# Building a Nanobody Interface on a Ribonuclease III Domain

The target was the RNase III domain of Ribonuclease 3 from *Mesoplasma florum*, a member of an enzyme family that cuts double-stranded RNA. The binder was a nanobody of 115 residues, which meets its target mainly through three variable loops, CDR1, CDR2 and CDR3. Binder residues are numbered sequentially along the chain, not by an antibody scheme.

Target sequence: MHEFFENFGIKINDSKIFSTALTHNSYANETKTKETYQRLEFLGDAVLQMYVSKFLYLNFTNAPEGKLTKTRSDIVRQETLSEIAKMIDLGKIIRLGQGEIKSKGYEKPSILSDVYEAVTAAIYLDQT

Starting nanobody: QVQLQESGGGLVQAGGSLRLSCAASGSISSLYKITWYRQAPGKQREWVATMIVRSIILYASSVEGRFTLSRDNAKNTVYLQMNSLKPEDTAVYYCNLIVRGRHYWGQGTQVTVSS

Here is the predicted structure of the unmutated complex.
Amino acid sequence: MHEFFENFGIKINDSKIFSTALTHNSYANETKTKETYQRLEFLGDAVLQMYVSKFLYLNFTNAPEGKLTKTRSDIVRQETLSEIAKMIDLGKIIRLGQGEIKSKGYEKPSILSDVYEAVTAAIYLDQT
Amino acid sequence: QVQLQESGGGLVQAGGSLRLSCAASGSISSLYKITWYRQAPGKQREWVATMIVRSIILYASSVEGRFTLSRDNAKNTVYLQMNSLKPEDTAVYYCNLIVRGRHYWGQGTQVTVSS
């Protein structure tokens, strides 16, 4: 976990919040862990929307709002987020239950996308 | 370790075309972000185009419709096709790649567009 984030220039201050962001329901059910990534995913969606909006606003100064909105939705959709998650090997550090591992949950677009958003929230909270 | 070399710049008349290449010395299969910048003499470096992942491509308004960003993973190369060139496009062009979270820069290639 720490090594993964340090490769991206992120020093973890609160390892618990990152462990929570990486915990799928299937793992929590098997280990009786209560904290899972869903609440962090909820926050992470908003954080990601804000940062992407800021990037687009600053770099597309002559673009009409409709183009900014369309481009933002293309960046933050499940297909895009899951591809980014695969390219950074995020699936390797997700905590999954044994049944989910057997069904290759670490490659499922929905899980990768959800965890990417949850990790975004964890970084936001830990770095502020 | 990835090292980058830009090429394909040169002198061209207005309305002409050039294709810039950014050749990587290592595999770019984990490449998720490609950015081209340009810098004219006495000016700040300016964003030109970005590709996120394999399918999200964003262009600066000054180049949209004229420039096309692409990649060839088999050749470990990124391309910027520049059509309908204008004198205002004269600059040193730089590629920036992000591979596994690390930034890599080339040395730049000069593009000069004469009227």
């Amino acid at each position: 976990m720490h090594e993964f984030f340090e490769n991206f220039g992120i020093k973890i201050n609160d390892s618990k919040i990152f462990s929570t962001a990486l915990t799928h329901n299937s793992y929590a059910n098997e280990t009786k862990t209560k904290e899972t990534y869903q609440r962090l995913e909820f926050l992470g969606d908003a954080v990601l929307q804000m940062y992407v909006s800021k990037f687009l606003y600053l770099n597309f100064t002559n673009a009409p709002e409709g183009k900014l909105t369309k481009t933002r939705s293309d960046i933050v959709r499940q297909e895009t987020l899951s591809e980014i998650a695969k390219m950074i090997d995020l699936g390797k550090i997700i905590r999954l239950g044994q049944g989910e591992i057997k069904s290759k949950g670490y490659e499922k677009p929905s899980i990768l996308s959800d965890v990417y958003e949850a990790v975004t929230a964890a970084i936001y909270l830990d770095q502020t | 370790q990835v090292q980058l070399q830009e090429s394909g710049g040169g002198l061209v008349q207005a309305g002409g075309s050039l294709r810039l290449s950014c050749a990587a010395s290592g595999s770019i299969s984990s490449l998720y972000k490609i950015t081209w910048y340009r810098q004219a003499p006495g000016k700040q470096r300016e964003w030109v185009a970005t590709m996120i992942v394999r399918s999200i491509i964003l262009y600066a308004s000054s180049v949209e419709g004229r420039f096309t960003l692409s990649r060839d993973n088999a050749k470990n190369t990124v391309y910027l096709q520049m059509n309908s060139l204008k004198p205002e496009d004269t600059a040193v062009y730089y590629c920036n790649l992000i591979v596994r979270g690390r930034h890599y820069w080339g040395q730049g290639t000069q593009v000069t567009v004469s009227s």

Every structure and outcome below was computed, and no experiment has checked any of them.

The starting design had no reliable predicted placement on the target, so none of its residues could be assigned a trustworthy contact. Its CDR1 carried Leu31, Tyr32 and Lys33, its CDR2 ran through Ile52, Arg54 and Leu58, and its CDR3 included Arg100, Gly101 and His103. This design was the first template. Each mutant was compared with the template of the moment and replaced it only if predicted to be better.

## 1. R100D

The edit replaced Arg100, in CDR3, with aspartate, turning a long positive side chain into a short negative one. With the template's placement unsettled, no contact could be credited to Arg100.

The mutant was a poorer predicted binder, and the template was kept. Asp100 gained no dependable contact either, so the contacts offer no explanation.

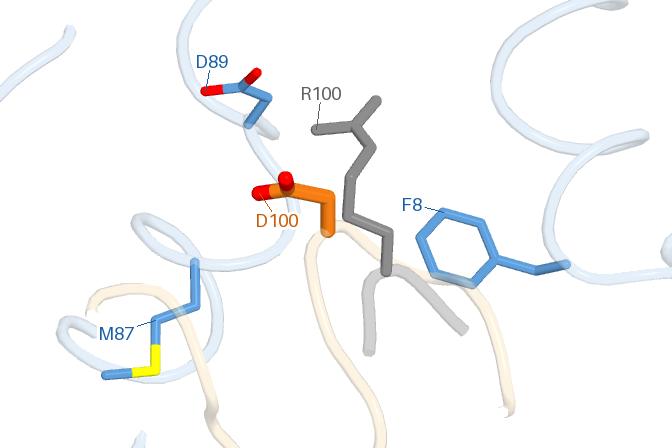
Close-up of R100D, with the old side chain in gray, the new one in orange and the target's Phe8, Met87 and Asp89 in blue. Dashes in these pictures mark polar contacts in a single prediction; a bond that most other predictions lack is treated as absent in the text.

## 2. K33S

Here Lys33, in CDR1, became serine, which is small, polar and uncharged. The lysine had no contact that could be trusted.

Predicted binding was essentially unchanged, and the template stayed as it was. Ser33 had no reliable placement against the target. Losing the lysine's charge and length apparently cost little in this context.

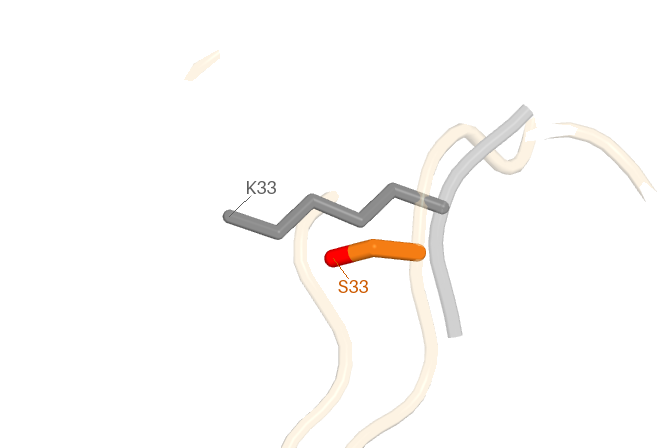
Close-up of K33S, where no target residue is close enough to be drawn.

## 3. L58R/R100A

Two loops were edited together. In CDR2, the nonpolar Leu58 became a charged arginine; in CDR3, Arg100 was cut back to alanine. Neither old residue had an identifiable partner on the target.

The double mutant was predicted to impair binding, and the template remained in place. No trustworthy contacts appeared, so the loss cannot be explained or assigned to either edit.

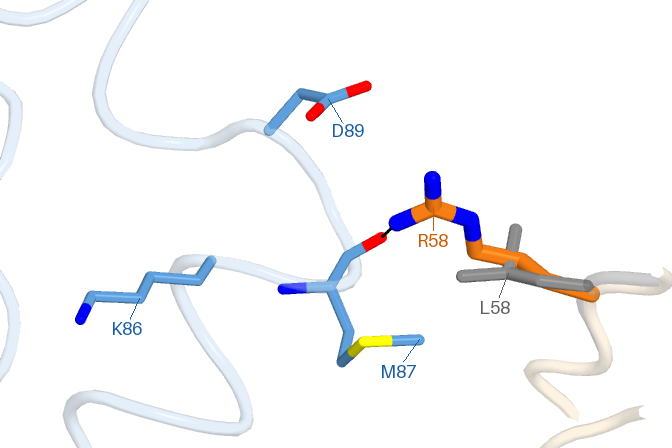
Close-up of L58R, with the old binder laid onto the new pose and the target's Lys86, Met87 and Asp89 drawn.

## 4. L31P/K33S

This mutant changed two CDR1 residues: Leu31 to proline and Lys33 to serine. Both old residues still lacked a defined position on the target.

The pair was predicted to boost binding greatly, and the mutant became the new template. A confident placement now emerged. Pro31 rested against the target's Glu83, Lys86 and Met87, in a helical stretch, and Ser33 also touched Met87. Since K33S alone had made no real difference, the gain probably needed the proline, whose rigid ring may have steadied the loop. L31P was not tested by itself, so a joint effect remains possible.

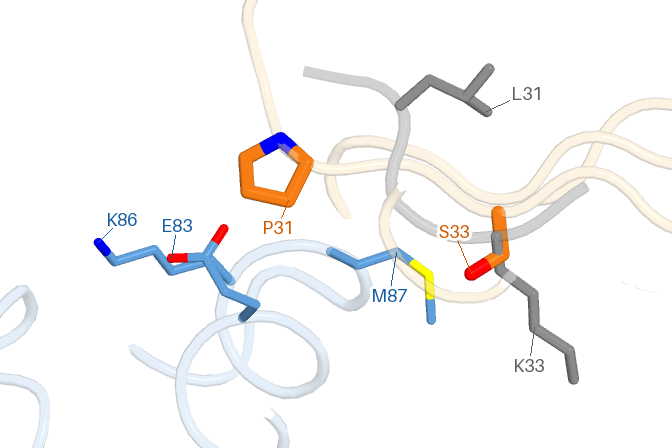
Close-up of L31P/K33S, with the old binder laid onto the new pose and the target's Glu83, Lys86 and Met87 drawn.

## 5. R100D

The same CDR3 edit was now made in the new template. Arg100 had a defined role here: its backbone shared a hydrogen bond with the backbone of the target's Met87.

The mutant was predicted to diminish binding severely, and the template did not change. The placement lost its reliability, and the hydrogen bond could no longer be assigned. As that bond ran through the backbone, the side chain's part in the loss is not explained by the contacts.

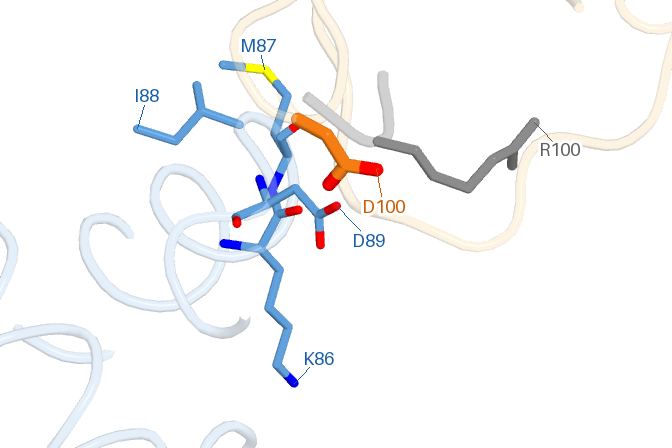
Close-up of R100D, with the variant laid onto the earlier design's pose and the target's Lys86, Met87, Ile88 and Asp89 drawn.

## 6. Y32F/S33G/L58I

Three edits came together. In CDR1, Tyr32 lost its hydroxyl to become phenylalanine, and Ser33 became glycine; in CDR2, Leu58 became isoleucine. Tyr32 had made only slight contact with Met87, Ser33 had sat against Met87, and Leu58 had packed on the target's Phe60.

The triple mutant was a poorer predicted binder, so the template carried on. The nanobody shifted on the target. Phe32 now met Phe55, Gly33 had no lasting contact, and Ile58 touched Phe60 and Thr71. Meanwhile Pro31 lost Glu83 and Lys86, and Val53 lost Met87. The new contacts probably did not repay those given up, though no single edit can be blamed.

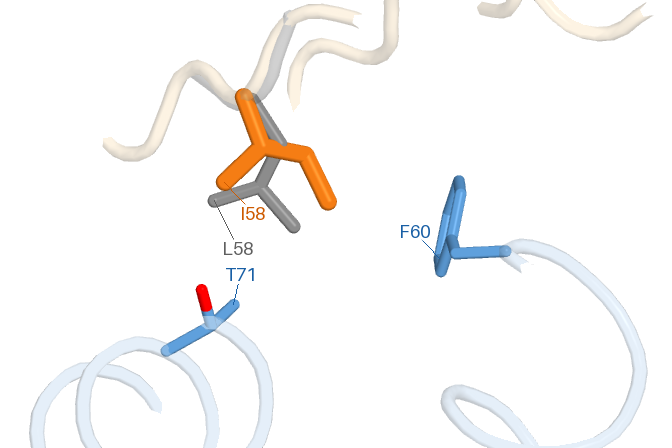
Close-up of L58I, with the old binder laid onto the new pose and the target's Phe60 and Thr71 drawn.

## 7. P31T/Y32D/S33R

All three edits fell in CDR1: Pro31 to threonine, Tyr32 to aspartate and Ser33 to arginine. Pro31 had packed against Glu83, Lys86 and Met87, Ser33 against Met87, and Tyr32 had only grazed Met87.

The mutant was predicted to impair binding severely, leaving the template unchanged. None of the three new residues had a dependable position. One likely reason is that two charged side chains were poorly suited to a spot beside the nonpolar Met87, but the loss of proline may have mattered as much.

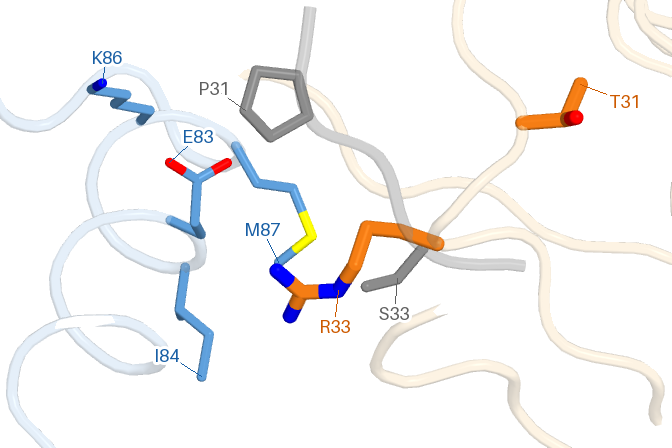
Close-up of P31T/S33R, with the variant laid onto the earlier design's pose and the target's Glu83, Ile84, Lys86 and Met87 drawn.

## 8. I52L

This single edit in CDR2 exchanged Ile52 for leucine, a nonpolar side chain of the same size but different branching. Ile52 had packed on the target's Ile84.

The mutant was predicted to improve binding, and it became the template. Leu52 itself touched Ile84 only lightly, and Val53 lost its contact there. Nearby, however, Arg54 gained a hydrogen bond to Thr80 and packed against it. The benefit may therefore have come through Arg54 rather than through the edited side chain.

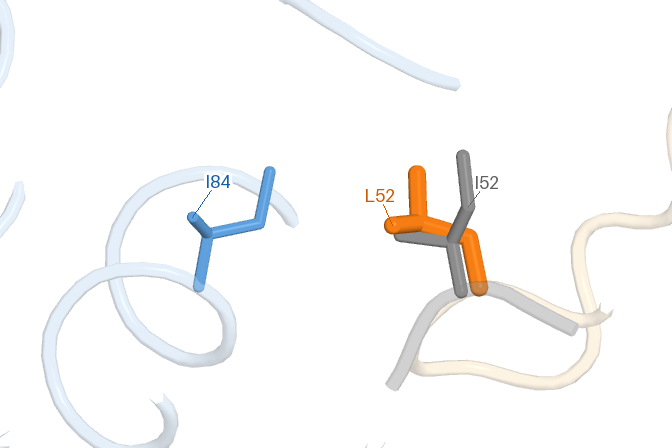
Close-up of I52L, with the target's Ile84 drawn.

## 9. P31V/S33I/G101W

CDR1 received two nonpolar edits, Pro31 to valine and Ser33 to isoleucine, while Gly101 in CDR3 became the very large tryptophan. Pro31 had packed on Glu83, Lys86 and Met87, Ser33 had touched Met87 lightly, and Gly101 had shared a backbone-to-backbone hydrogen bond with Met87.

The result was a much poorer predicted binder, and the template was retained. Trp101 packed on Phe8 and Ile88, while Ile33 and Tyr32 packed on Met87. Yet Val31 held no lasting contact, Gly101's hydrogen bond disappeared, and so did Arg54's bond to Thr80. The bulk of tryptophan may have kept CDR3 from its close backbone approach, although all three edits share the result.

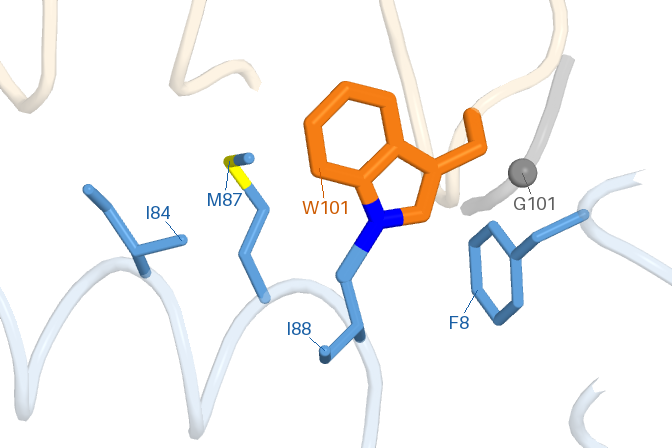
Close-up of G101W, with the old binder laid onto the new pose and the target's Phe8, Ile84, Met87 and Ile88 drawn.

## 10. P31R/V99E/G101Q

In CDR1, Pro31 became arginine; in CDR3, Val99 became glutamate and Gly101 became glutamine. Pro31 had its contacts with Glu83, Lys86 and Met87, Val99 brushed Met87, and Gly101 held its backbone hydrogen bond to that same residue.

Predicted binding fell sharply, so the template survived again. Arg31 still packed on Lys86 and Met87 but not on Glu83, and Glu99 only brushed Met87. Gln101 reached Phe4 and Phe8, without the backbone hydrogen bond. Arg54 also lost its bond to Thr80. As with tryptophan, a side chain at position 101 may have disturbed the close backbone contact, but the other edits could have contributed.

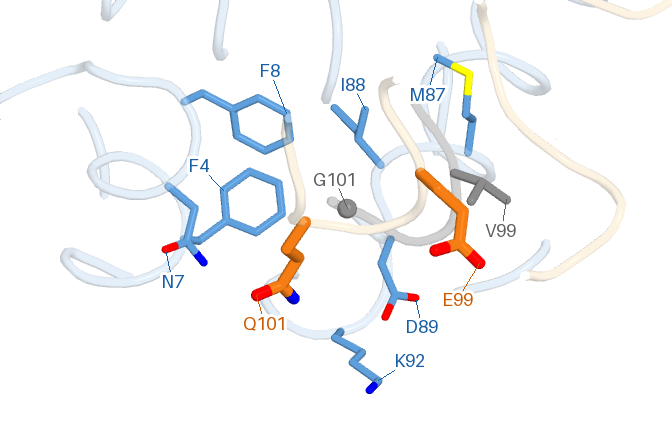
Close-up of V99E/G101Q, with target residues including Phe4, Phe8, Met87 and Lys92 drawn.

## 11. H103T

His103, in CDR3, became threonine, which is smaller and not aromatic. The histidine had packed on the target's Phe8.

This mutant was a better predicted binder and took over as the template. Thr103 made only slight contact with Phe8, so the visible contacts shrank while the prediction improved. They do not explain the gain.

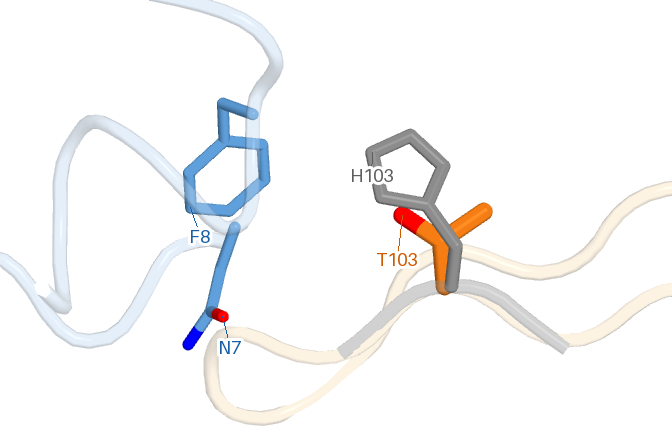
Close-up of H103T, with the target's Asn7 and Phe8 drawn.

## 12. I57K/Y59N/R100D

Two CDR2 edits, Ile57 to lysine and Tyr59 to asparagine, were joined by Arg100 to aspartate in CDR3. Ile57 had no lasting contact, Tyr59 lightly touched Phe60, and Arg100 had its backbone hydrogen bond with Met87.

The combination was predicted to improve binding, and it became the template. Asp100 kept the backbone bond. Lys57 brushed Phe60, and the binder's Asn59 brushed the target's Asn59 and Phe60. Around them, Leu58 gained Phe55, Ser61 gained the target's Asn59, and Glu64 packed on Phe60, while Glu64's salt bridge with Lys67 was lost. The smaller Asn59 may have let its neighbors settle closer, but the edits were not separated.

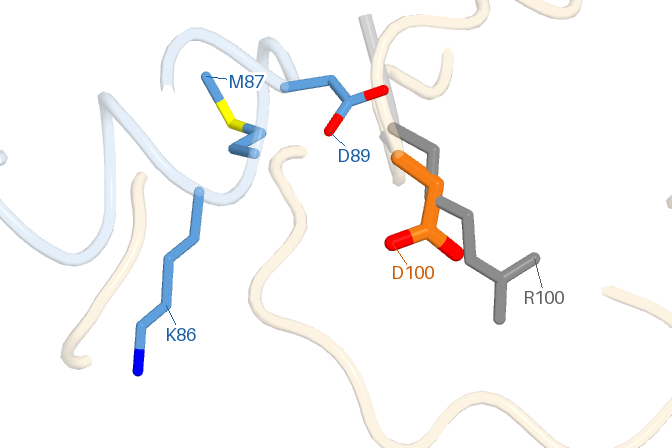
Close-up of R100D, with the target's Lys86, Met87 and Asp89 drawn.

## 13. D100S

Asp100 in CDR3 was replaced by serine, which is smaller and uncharged. The aspartate's backbone had been hydrogen-bonded to that of Met87.

The edit was predicted to diminish binding, and the template was not replaced. Ser100 preserved the backbone bond, and Leu52 gained contacts with Ile75 and Ile84. Arg54, however, lost its hydrogen bond to Thr80 and its packing on Glu79, which may account for the decline.

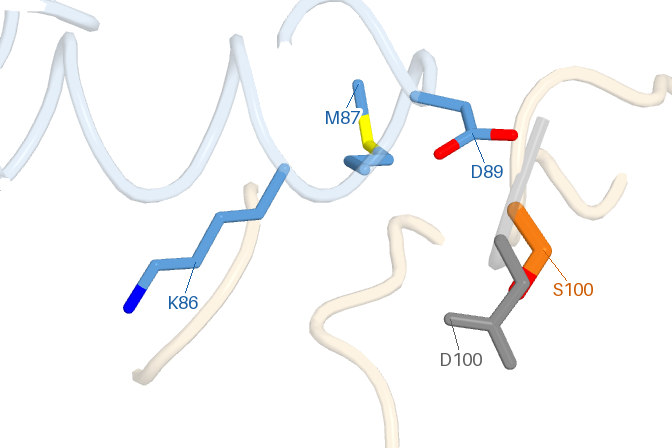
Close-up of D100S, with the target's Lys86, Met87 and Asp89 drawn.

## 14. Y32S/L58V

Tyr32 in CDR1 became serine, and Leu58 in CDR2 became valine. Tyr32 had barely reached Met87, whereas Leu58 had packed against both Phe55 and Phe60.

The double mutant was a far poorer predicted binder, and the template stood. Neither new residue had a dependable placement. Both edits removed nonpolar bulk, which probably weakened the hold on the target, but their separate shares are unknown.

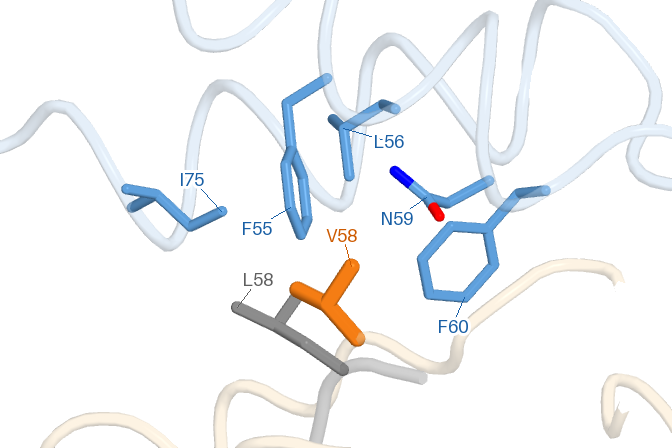
Close-up of L58V, with the variant laid onto the earlier design's pose and target residues including Phe55, Phe60 and Ile75 drawn.

## 15. D100N

Asp100 became asparagine, nearly the same size and still polar, but without the negative charge. The residue being replaced held the backbone hydrogen bond with Met87.

Predicted binding was about the same, and the template was kept. Asn100 retained the backbone bond, suggesting that a negative charge was not essential here.

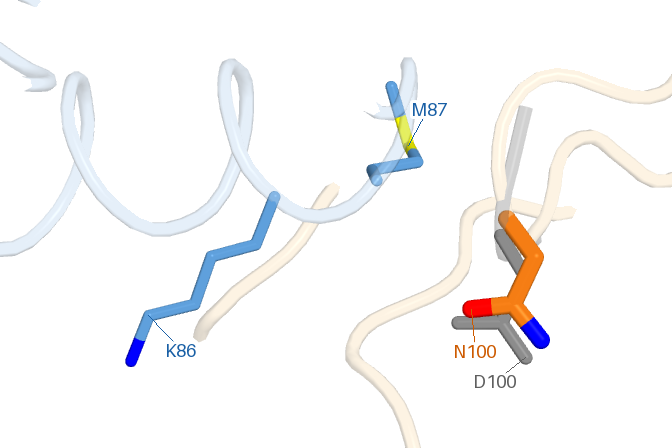
Close-up of D100N, with the target's Lys86 and Met87 drawn.

## The final design

The best design was the template set by I57K/Y59N/R100D, which also carried L31P, K33S, I52L and H103T. It was predicted to bind far better than the starting nanobody, with a confident interface.

Final nanobody: QVQLQESGGGLVQAGGSLRLSCAASGSISSPYSITWYRQAPGKQREWVATMLVRSIKLNASSVEGRFTLSRDNAKNTVYLQMNSLKPEDTAVYYCNLIVDGRTYWGQGTQVTVSS

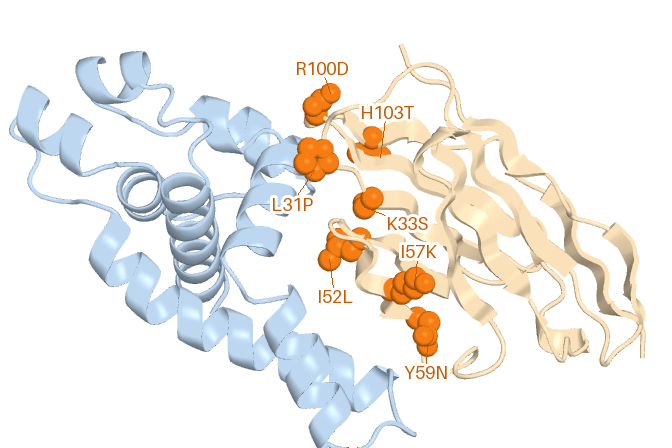
The whole final complex, with the target in pale blue, the binder in pale orange and the side chains that differ from the start shown as orange spheres.

## What this target wants from a binder

The predictions favor a compact CDR1 against the helical stretch around Glu83, Lys86 and Met87. Proline suited position 31; threonine, valine and arginine there all appeared in much poorer mutants, though always alongside other edits. Small, polar serine suited position 33, while glycine, arginine and isoleucine occurred only in losing combinations.

In CDR2, position 58 favored leucine, which packed on Phe55 and Phe60. Arginine, isoleucine and valine all accompanied losses, again never alone. Leucine was favored over isoleucine at position 52. Arg54 and Ile56 were never varied, but the model gave them useful work: Arg54 bonded to Thr80 and packed on Glu79 and Glu83, despite lying near the like-charged Arg77, and Ile56 packed on Asp74, Ile75 and Thr80. Beside CDR2, framework residue Glu64 hydrogen-bonded through its side chain to Thr61 and Asn62, so a polar residue able to form such bonds looks worth keeping.

In CDR3, the backbones of residues 100 and 101 met that of Met87. Glycine looks best at 101, since both larger replacements lost the bond, though in mixed mutants. At position 100 the surroundings mattered: aspartate was unfavorable alone in two earlier templates but accepted alongside I57K/Y59N, after which asparagine matched it and serine did not. Threonine was favored over histidine at 103, for reasons the contacts leave open.

What to avoid, then, is bulk at 101, charge in CDR1 beside Met87, and trimming or charging Leu58. A new contact is no guarantee of a gain: several mutants made fresh contacts with the target and were still predicted to bind less well.